Biochemist: The starting design is an antibody Fv against a BON domain-containing protein from Microvirga.

The target sequence, possibly a single domain, is: MPDLHVLTSNQQPMDQDNNIVLTEVVRPGRGMEYTVTVSIDGTAIAVSGPFLTLDDAVDQANDQAKHYALDPIYFRREQA

The starting design is: VH: QVQLKESGPGLVAPSQSLSITCTVSGFSITYSAMSWIRQPPGKGLEWLGVIRFLDSTNYNSAFLSRLSISKDNSKSQVFLKMNSLQTDDTAIYYCVRSGQRGLDVWGAGTTVTVSS VL: DVLMTQTPLSLPVSLGDQASISCRSSQSLVDSNGDSSLEWYLQKPGQSPQLLIYKASNRASGVPDRFSGSGSGTDFTLKINRVEAEDLGLYYCFQPLYEPQTFGGGTKLEIK

A model of the two together, with the target as the first chain:
Amino acid sequence: MPDLHVLTSNQQPMDQDNNIVLTEVVRPGRGMEYTVTVSIDGTAIAVSGPFLTLDDAVDQANDQAKHYALDPIYFRREQA
Amino acid sequence: QVQLKESGPGLVAPSQSLSITCTVSGFSITYSAMSWIRQPPGKGLEWLGVIRFLDSTNYNSAFLSRLSISKDNSKSQVFLKMNSLQTDDTAIYYCVRSGQRGLDVWGAGTTVTVSS
Amino acid sequence: DVLMTQTPLSLPVSLGDQASISCRSSQSLVDSNGDSSLEWYLQKPGQSPQLLIYKASNRASGVPDRFSGSGSGTDFTLKINRVEAEDLGLYYCFQPLYEPQTFGGGTKLEIK
Repeated sequence: MPDLHVLTSNQQPMDQDNNIVLTEVVRPGRGMEYTVTVSIDGTAIAVSGPFLTLDDAVDQANDQAKHYALDPIYFRREQA
Repeated sequence: QVQLKESGPGLVAPSQSLSITCTVSGFSITYSAMSWIRQPPGKGLEWLGVIRFLDSTNYNSAFLSRLSISKDNSKSQVFLKMNSLQTDDTAIYYCVRSGQRGLDVWGAGTTVTVSS
Repeated sequence: DVLMTQTPLSLPVSLGDQASISCRSSQSLVDSNGDSSLEWYLQKPGQSPQLLIYKASNRASGVPDRFSGSGSGTDFTLKINRVEAEDLGLYYCFQPLYEPQTFGGGTKLEIK
């Protein structure tokens, strides 16, 4: 498992224009969902998911981080 | 090689608290979802709750906030605490890994008997 | 909470028979990706449960192909083509989509 760089509510990626963020979405009455967003030049160019497990989302995020040469993979929790 | 082992008190008096430790080997629990499930004697399986990455938890509300699940990633341990035990809390308690293909690894379980 | 109703409660068979177990959920188990989040477990006598089927129809690793799952939404079936002695025990359906996650009441597969 890669080390995920956790963002608190006030933090942003070091490079705000070029990053990859794995987002945990908290939904009432359901288990967690995860999405992976790749941003290049300030634009979200790919959104993957929803994934029902963190493991699936991490697999996707690793593939996309490698493809776009993005490091680290960030993690954020959001309320749905 | 992956192994989950529950260790609990065996016999507990009514109104007391239960603490069970699940010791994990063969994988890291940091990113894994870990569940507690119980089975009363002669009865079916009952989901108690789950702990996920960054200690995110969700509990079966039928237990009216009696449950607390926590973990220590560096010790590879998951903990279940249940308060205000009654005789109908007598059960086998299982630690379970919630994988991407279901509940793929189960401990052998630990029997807890609630009796005066 | 999602109620999971299994039938029958007891299923006596002879070795080599076909067996069929039904599970019905009180809500649709279709997830955000269109998959049915329904799992089947076997608990052999004296053992912990083991995963047989996930996402309604996918066999877990090491599960013989005489086990098959079918159905979608709210109505699901587990079939055992030719029952063997090691197949005897308690079968549970389970839904992990909604929390609390819930099991069916169980079906005991036993020899006539």

How does it sit?

Structural biologist: All structures and binding outcomes here are computed, not measured. Numbering runs sequentially along each chain. VH Tyr31, Phe53 and Leu54 cover a hydrophobic patch formed by target Met1, Leu4, Val6, Leu54 and Phe75. VH Arg52 rests against target Met32, and VH Gln100 against target Thr53, Asp55 and Asp56. VL residues 97 to 99 follow the target's Gly29 to Gly31 loop, while VL residues 31 to 33 reach its Glu33, Pro50 and Leu52.

Biochemist: What comes of lysine in place of VH Gly99, with isoleucine in place of VL Leu97?

Structural biologist: The modelled interaction gets stronger, and this candidate becomes the running best. Where glycine only grazed target Thr53, lysine forms salt bridges with target Asp55 and Asp56. Isoleucine keeps the backbone hydrogen bond to target Gly31 and adds packing against target Leu52, which VL Asp31 no longer contacts. VH Tyr31 and Ser32 also engage target Asp55. Either edit could be responsible.

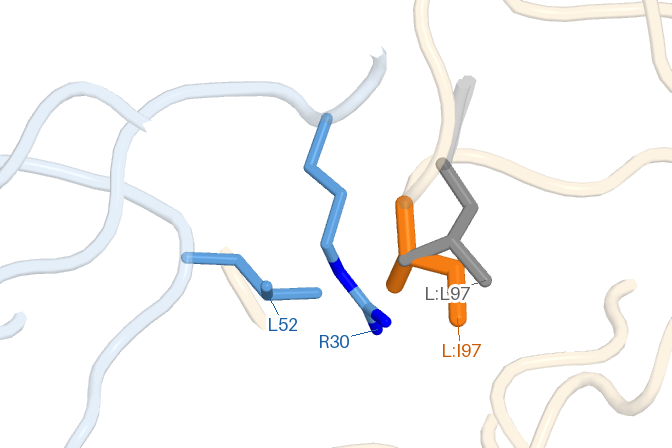
Isoleucine in place of VL Leu97 near target Arg30 and Leu52, with the old side chain gray, the new orange and target residues blue. Only one of the repeated predictions is pictured each time, with dashes for its possible hydrogen bonds; the text follows the consensus of the predictions, so the two can differ.

Biochemist: And arginine in place of both VH Tyr31 and VH Ser32?

Structural biologist: That candidate underperforms badly in silico, and neither arginine can be placed reliably. Tyrosine lay across the hydrophobic patch and hydrogen-bonded to the backbone of target Pro2 and Leu4, while serine bonded to target Asp55. Long, charged side chains probably fit poorly here.

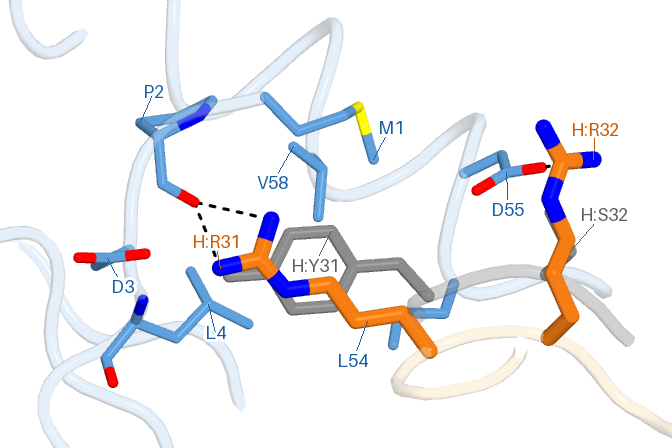
Arginine in place of VH Tyr31 and Ser32, near target Met1, Leu4, Leu54 and Asp55.

Biochemist: What about aspartate in place of VH Gln100?

Structural biologist: The predicted effect is positive, and the edit is carried forward. Aspartate preserves glutamine's packing against target Phe51, Leu52 and Asp56, and adds hydrogen bonds to the backbone and side chain of target Thr53. These apparently outweigh both the nearby negative charge of target Asp56 and the packing VH Lys99 loses against target Asp55.

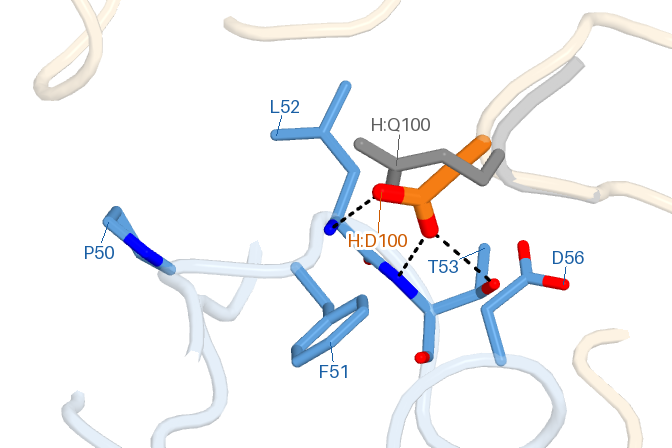
Aspartate in place of VH Gln100, near target Phe51, Leu52, Thr53 and Asp56.

Biochemist: Arginine in place of VL Pro96, with lysine in place of VL Tyr98?

Structural biologist: The modelled interface deteriorates. Arginine, like proline, hardly reaches the target, and lysine gives up tyrosine's packing against target Arg30, whose positive charge may repel it. VH Asp100 also loses its new hydrogen bonds to target Thr53, so some of the cost may be indirect.

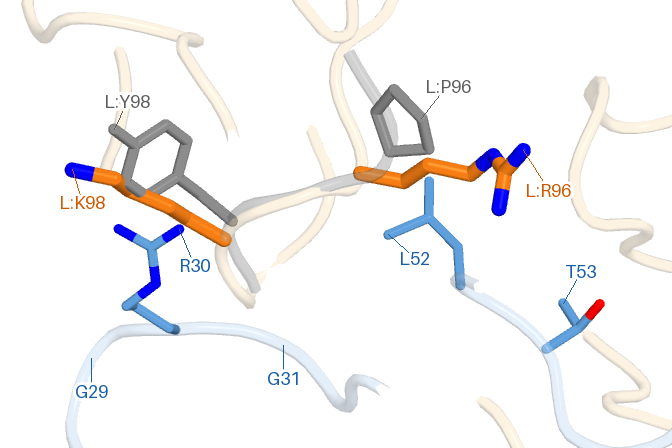
Arginine in place of VL Pro96 and lysine in place of VL Tyr98, near target Arg30, Leu52 and Thr53.

Biochemist: How does glutamate in place of VH Leu54 fare?

Structural biologist: It is expected to reduce affinity sharply. Leucine brushed target Val6 and Phe75, whereas glutamate only skims target Arg77. Such light contacts hardly explain the size of the loss, though a charge beside the hydrophobic patch may be costly.

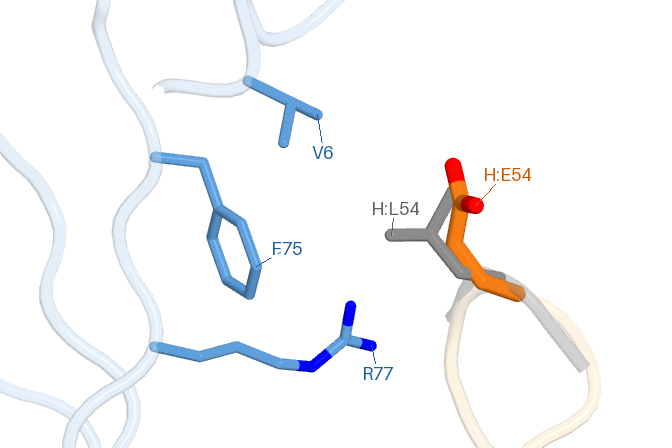
Glutamate in place of VH Leu54, near target Val6, Phe75 and Arg77.

Biochemist: And tryptophan in place of VH Ser98?

Structural biologist: The predicted effect is about neutral, so serine stays. The ring packs against target Leu52 and Thr53, where serine scarcely met Thr53. Extra contact alone evidently need not help.

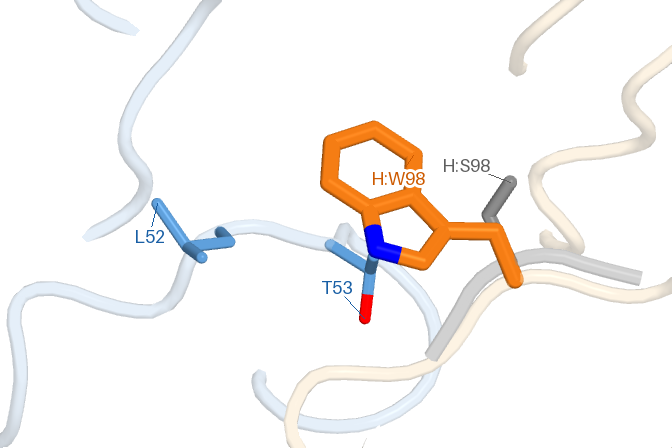
Tryptophan in place of VH Ser98, near target Leu52 and Thr53.

Biochemist: What does asparagine in place of VH Asp100 do?

Structural biologist: The modelled interaction gets much weaker. Asparagine keeps the packing and removes the like charge beside target Asp56, but loses the hydrogen bonds with target Thr53. Since glutamine also ranks below aspartate, I infer that this site prefers a short carboxylate, whose oxygens can both accept hydrogen bonds.

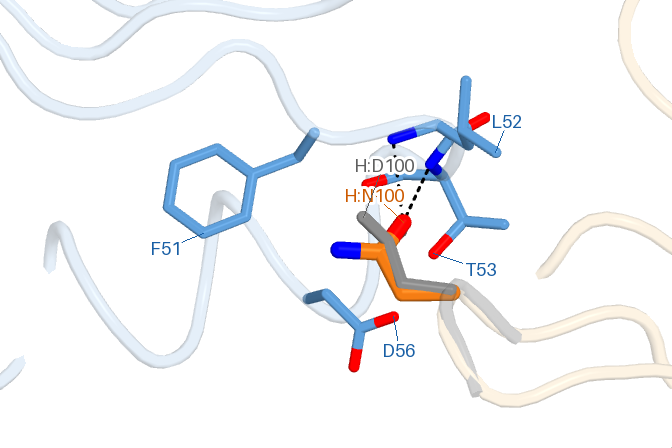
Asparagine in place of VH Asp100, near target Phe51, Leu52, Thr53 and Asp56.

Biochemist: And asparagine in place of VL Ile97?

Structural biologist: This candidate underperforms the running best in silico. The backbone bond to target Gly31 survives, but packing against target Leu52 disappears, which suggests that the hydrophobic contact matters.

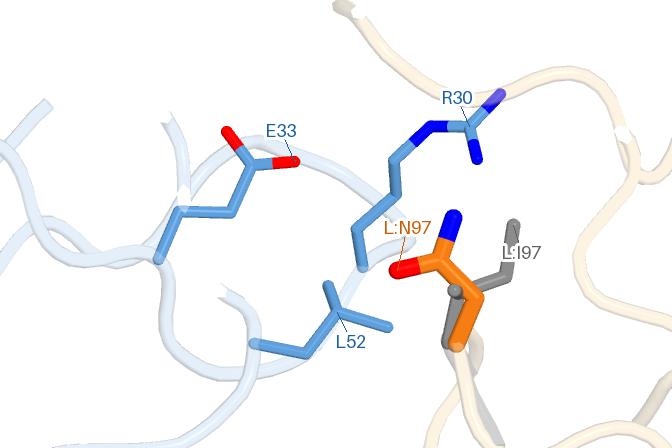
Asparagine in place of VL Ile97, near target Arg30, Glu33 and Leu52.

Biochemist: What about tryptophan in place of VH Arg52?

Structural biologist: The predicted effect is strongly negative. Arginine lay against target Met32, and no dependable placement emerges for tryptophan. Its rigid ring may not fit where a flexible chain does.

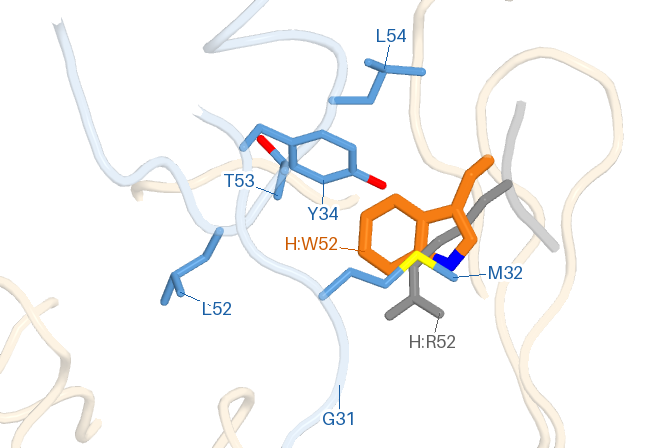
Tryptophan in place of VH Arg52, near target Gly31, Met32 and Tyr34.

Biochemist: Asparagine in place of VH Lys99, with leucine in place of VL Asn33?

Structural biologist: The modelled interface deteriorates greatly. The salt bridges to target Asp55 and Asp56 vanish. Leucine still rests on target Pro50, but its side chain cannot hydrogen-bond to that backbone. I suspect the salt bridges matter more, although this pair cannot establish it.

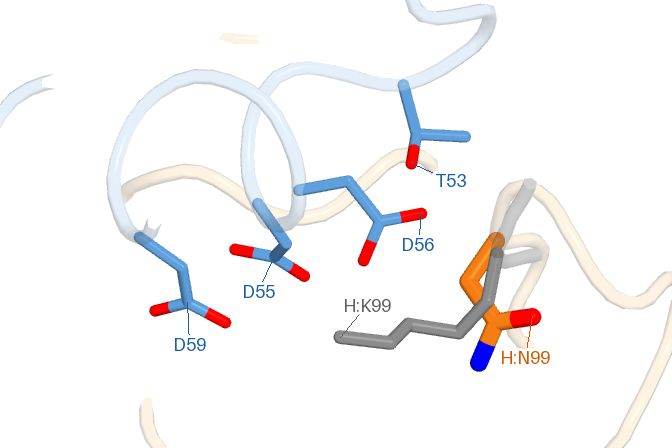
Asparagine in place of VH Lys99, near target Thr53, Asp55, Asp56 and Asp59.

Biochemist: How does arginine in place of VH Ser32 do alone?

Structural biologist: It is expected to reduce affinity substantially. Arginine trades serine's hydrogen bond to target Asp55 for packing and a salt bridge with the same residue, so the contacts don't explain the result. Perhaps there is only room for a small side chain.

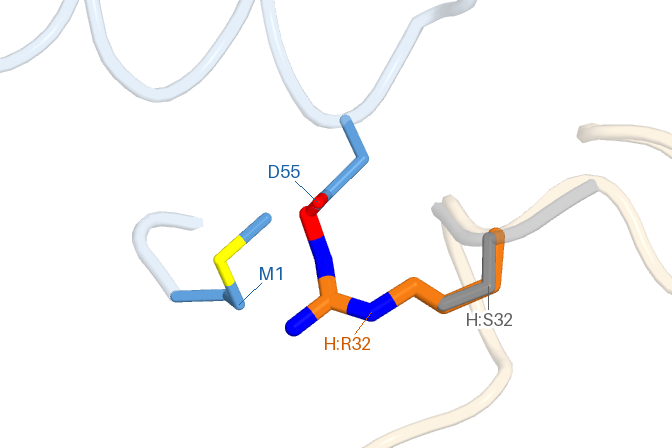
Arginine in place of VH Ser32, near target Met1 and Asp55.

Biochemist: Histidine in place of VH Lys99, with serine in place of VH Asp100?

Structural biologist: The modelled interaction gets far weaker. Histidine, shorter and mostly uncharged, makes no salt bridges. Serine hydrogen-bonds to target Asp56 but lacks aspartate's hold on target Phe51, Leu52 and Thr53. Both losses plausibly contribute.

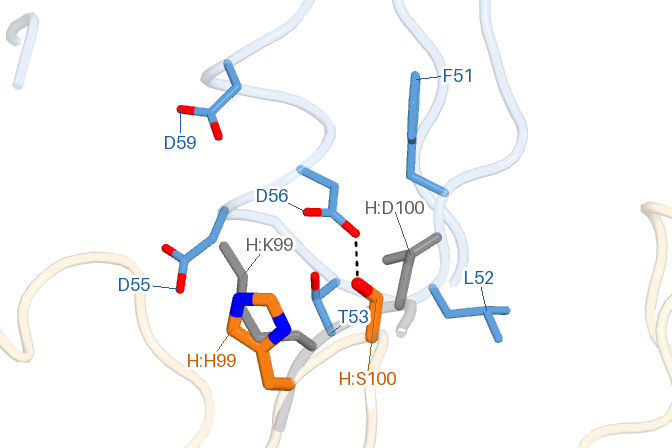
Histidine in place of VH Lys99 and serine in place of VH Asp100, near target Thr53, Asp55 and Asp56.

Biochemist: What follows from aspartate in place of VH Arg52 and asparagine in place of VH Ser56?

Structural biologist: The candidate underperforms by a wide margin in silico. Arginine leaned on target Met32, and serine lightly touched target Met32 and Arg77. Neither replacement has a trustworthy position, so the cause remains uncertain.

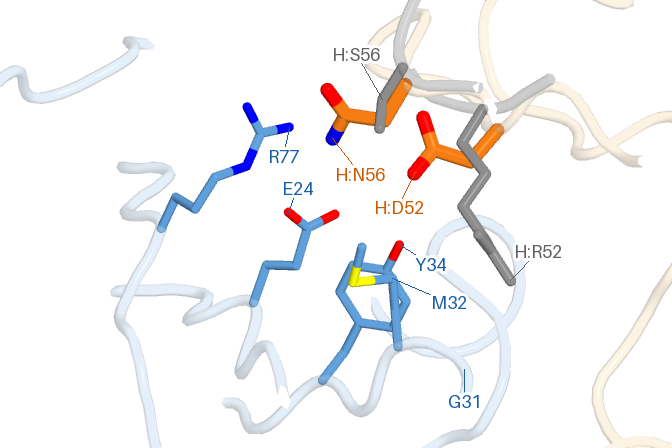
Aspartate in place of VH Arg52 and asparagine in place of VH Ser56, overlaid on the earlier design's pose near target Met32 and Arg77.

Biochemist: Leucine in place of VL Asp31, with isoleucine in place of VL Ser37?

Structural biologist: The modelled interface improves, and both edits join the running best. Aspartate had no lasting contact and serine only grazed target Leu52; now both positions pack against it. Enclosing that hydrophobic side chain seems to repay the hydrogen bonds lost from VL Ser32 to target Glu33 and from VL Asn33 to target Pro50. Neither edit can be credited alone.

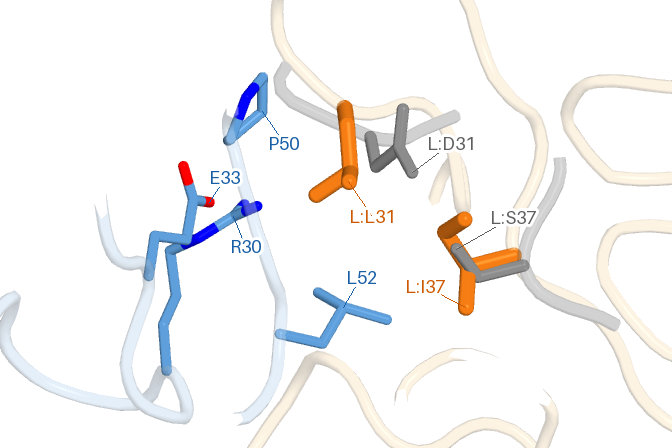
Leucine in place of VL Asp31 and isoleucine in place of VL Ser37, near target Glu33, Pro50 and Leu52.

Biochemist: And lysine in place of VH Arg52, with glycine in place of VL Glu99?

Structural biologist: Together they have a large negative predicted effect. Lysine keeps the charge but hardly reaches target Met32. Glycine loses glutamate's backbone bond to target Gly29 and its packing against target Arg30 and Gly31, perhaps because the binder's loop becomes more flexible.

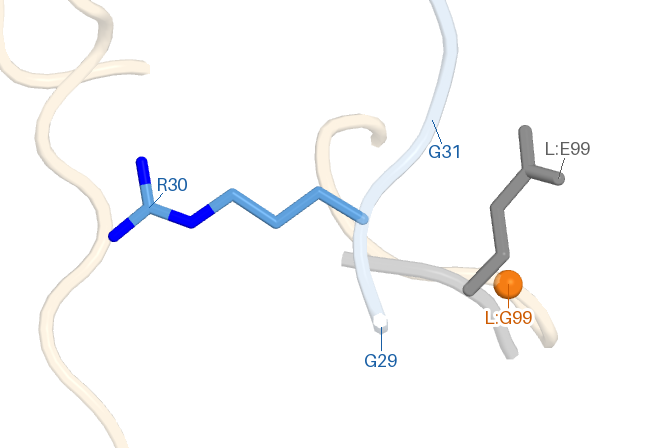
Glycine in place of VL Glu99, near target Gly29, Arg30 and Gly31.

Biochemist: What about tyrosine in place of VL Glu99?

Structural biologist: The modelled interaction gets weaker. Tyrosine makes the same backbone bond and packing, so the contacts offer no explanation. Glutamate's charge may complement target Arg30, although no salt bridge appears.

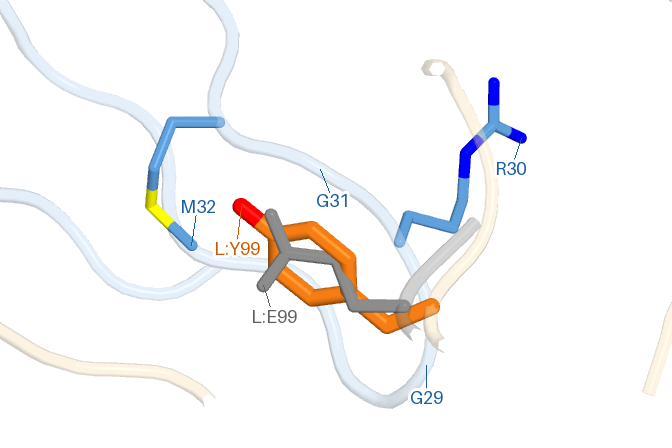
Tyrosine in place of VL Glu99, near target Gly29, Arg30, Gly31 and Met32.

Biochemist: Isoleucine in place of both VH Arg52 and VL Asn33?

Structural biologist: That pair is expected to reduce affinity markedly. The positions still pack against target Met32 and Pro50 respectively, but VL Leu31 loses contact with target Leu52. That may be only part of the explanation.

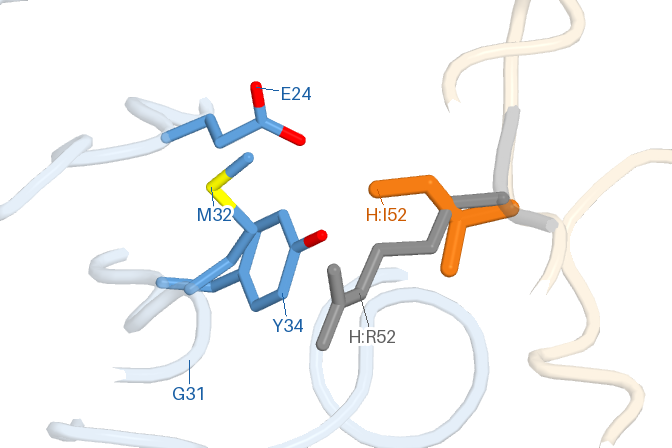
Isoleucine in place of VH Arg52, near target Glu24, Gly31, Met32 and Tyr34.

Biochemist: And asparagine in place of VH Lys99, with glutamine in place of VL Tyr98?

Structural biologist: The modelled interface deteriorates severely. The salt bridges to target Asp55 and Asp56 are lost again. Glutamine meets target Gly29 instead of Arg30, and neighbouring VL Glu99 loses its backbone bond and its packing against target Arg30. Both regions probably contribute.

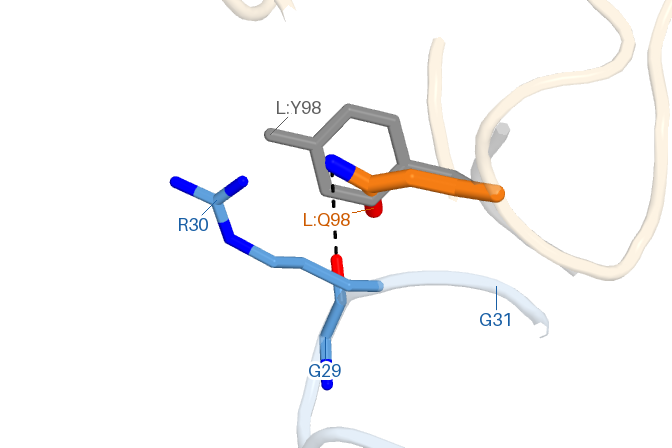
Glutamine in place of VL Tyr98, near target Gly29, Arg30 and Gly31.

Biochemist: Which candidate is best overall?

Structural biologist: The one carrying VH Lys99 and Asp100 with VL Leu31, Ile37 and Ile97. It far outperforms the starting design in silico, and its interface is predicted with confidence.

Its sequence is: VH: QVQLKESGPGLVAPSQSLSITCTVSGFSITYSAMSWIRQPPGKGLEWLGVIRFLDSTNYNSAFLSRLSISKDNSKSQVFLKMNSLQTDDTAIYYCVRSKDRGLDVWGAGTTVTVSS VL: DVLMTQTPLSLPVSLGDQASISCRSSQSLVLSNGDSILEWYLQKPGQSPQLLIYKASNRASGVPDRFSGSGSGTDFTLKINRVEAEDLGLYYCFQPIYEPQTFGGGTKLEIK

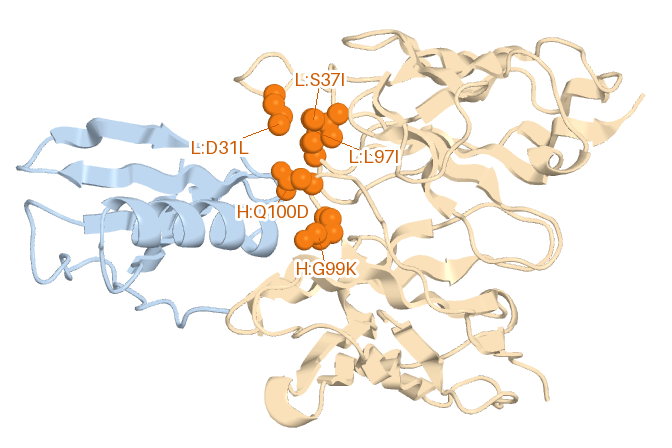
The whole final complex, with the target pale blue, the binder pale orange and side chains that differ from the start as orange spheres.

Biochemist: So what does this target want from a binder?

Structural biologist: The predictions favor lysine at VH 99 to bridge target Asp55 and Asp56, and aspartate at VH 100 to hydrogen-bond with target Thr53. They favor aliphatic side chains at VL 31, 37 and 97 around target Leu52. The best candidate also keeps VH Tyr31, Phe53 and Leu54 on the hydrophobic patch, a small serine at VH 32, and VL Tyr98 and Glu99 along the target's Arg30 loop. Every candidate replacing VH Arg52, which lies on target Met32, ranks far lower, though only tryptophan appears as a lone edit.

The predictions argue against adding charge beside the hydrophobic patch, putting arginine at VH 32, or neutralising VH 99 or 100, even with a side chain of nearly the same shape.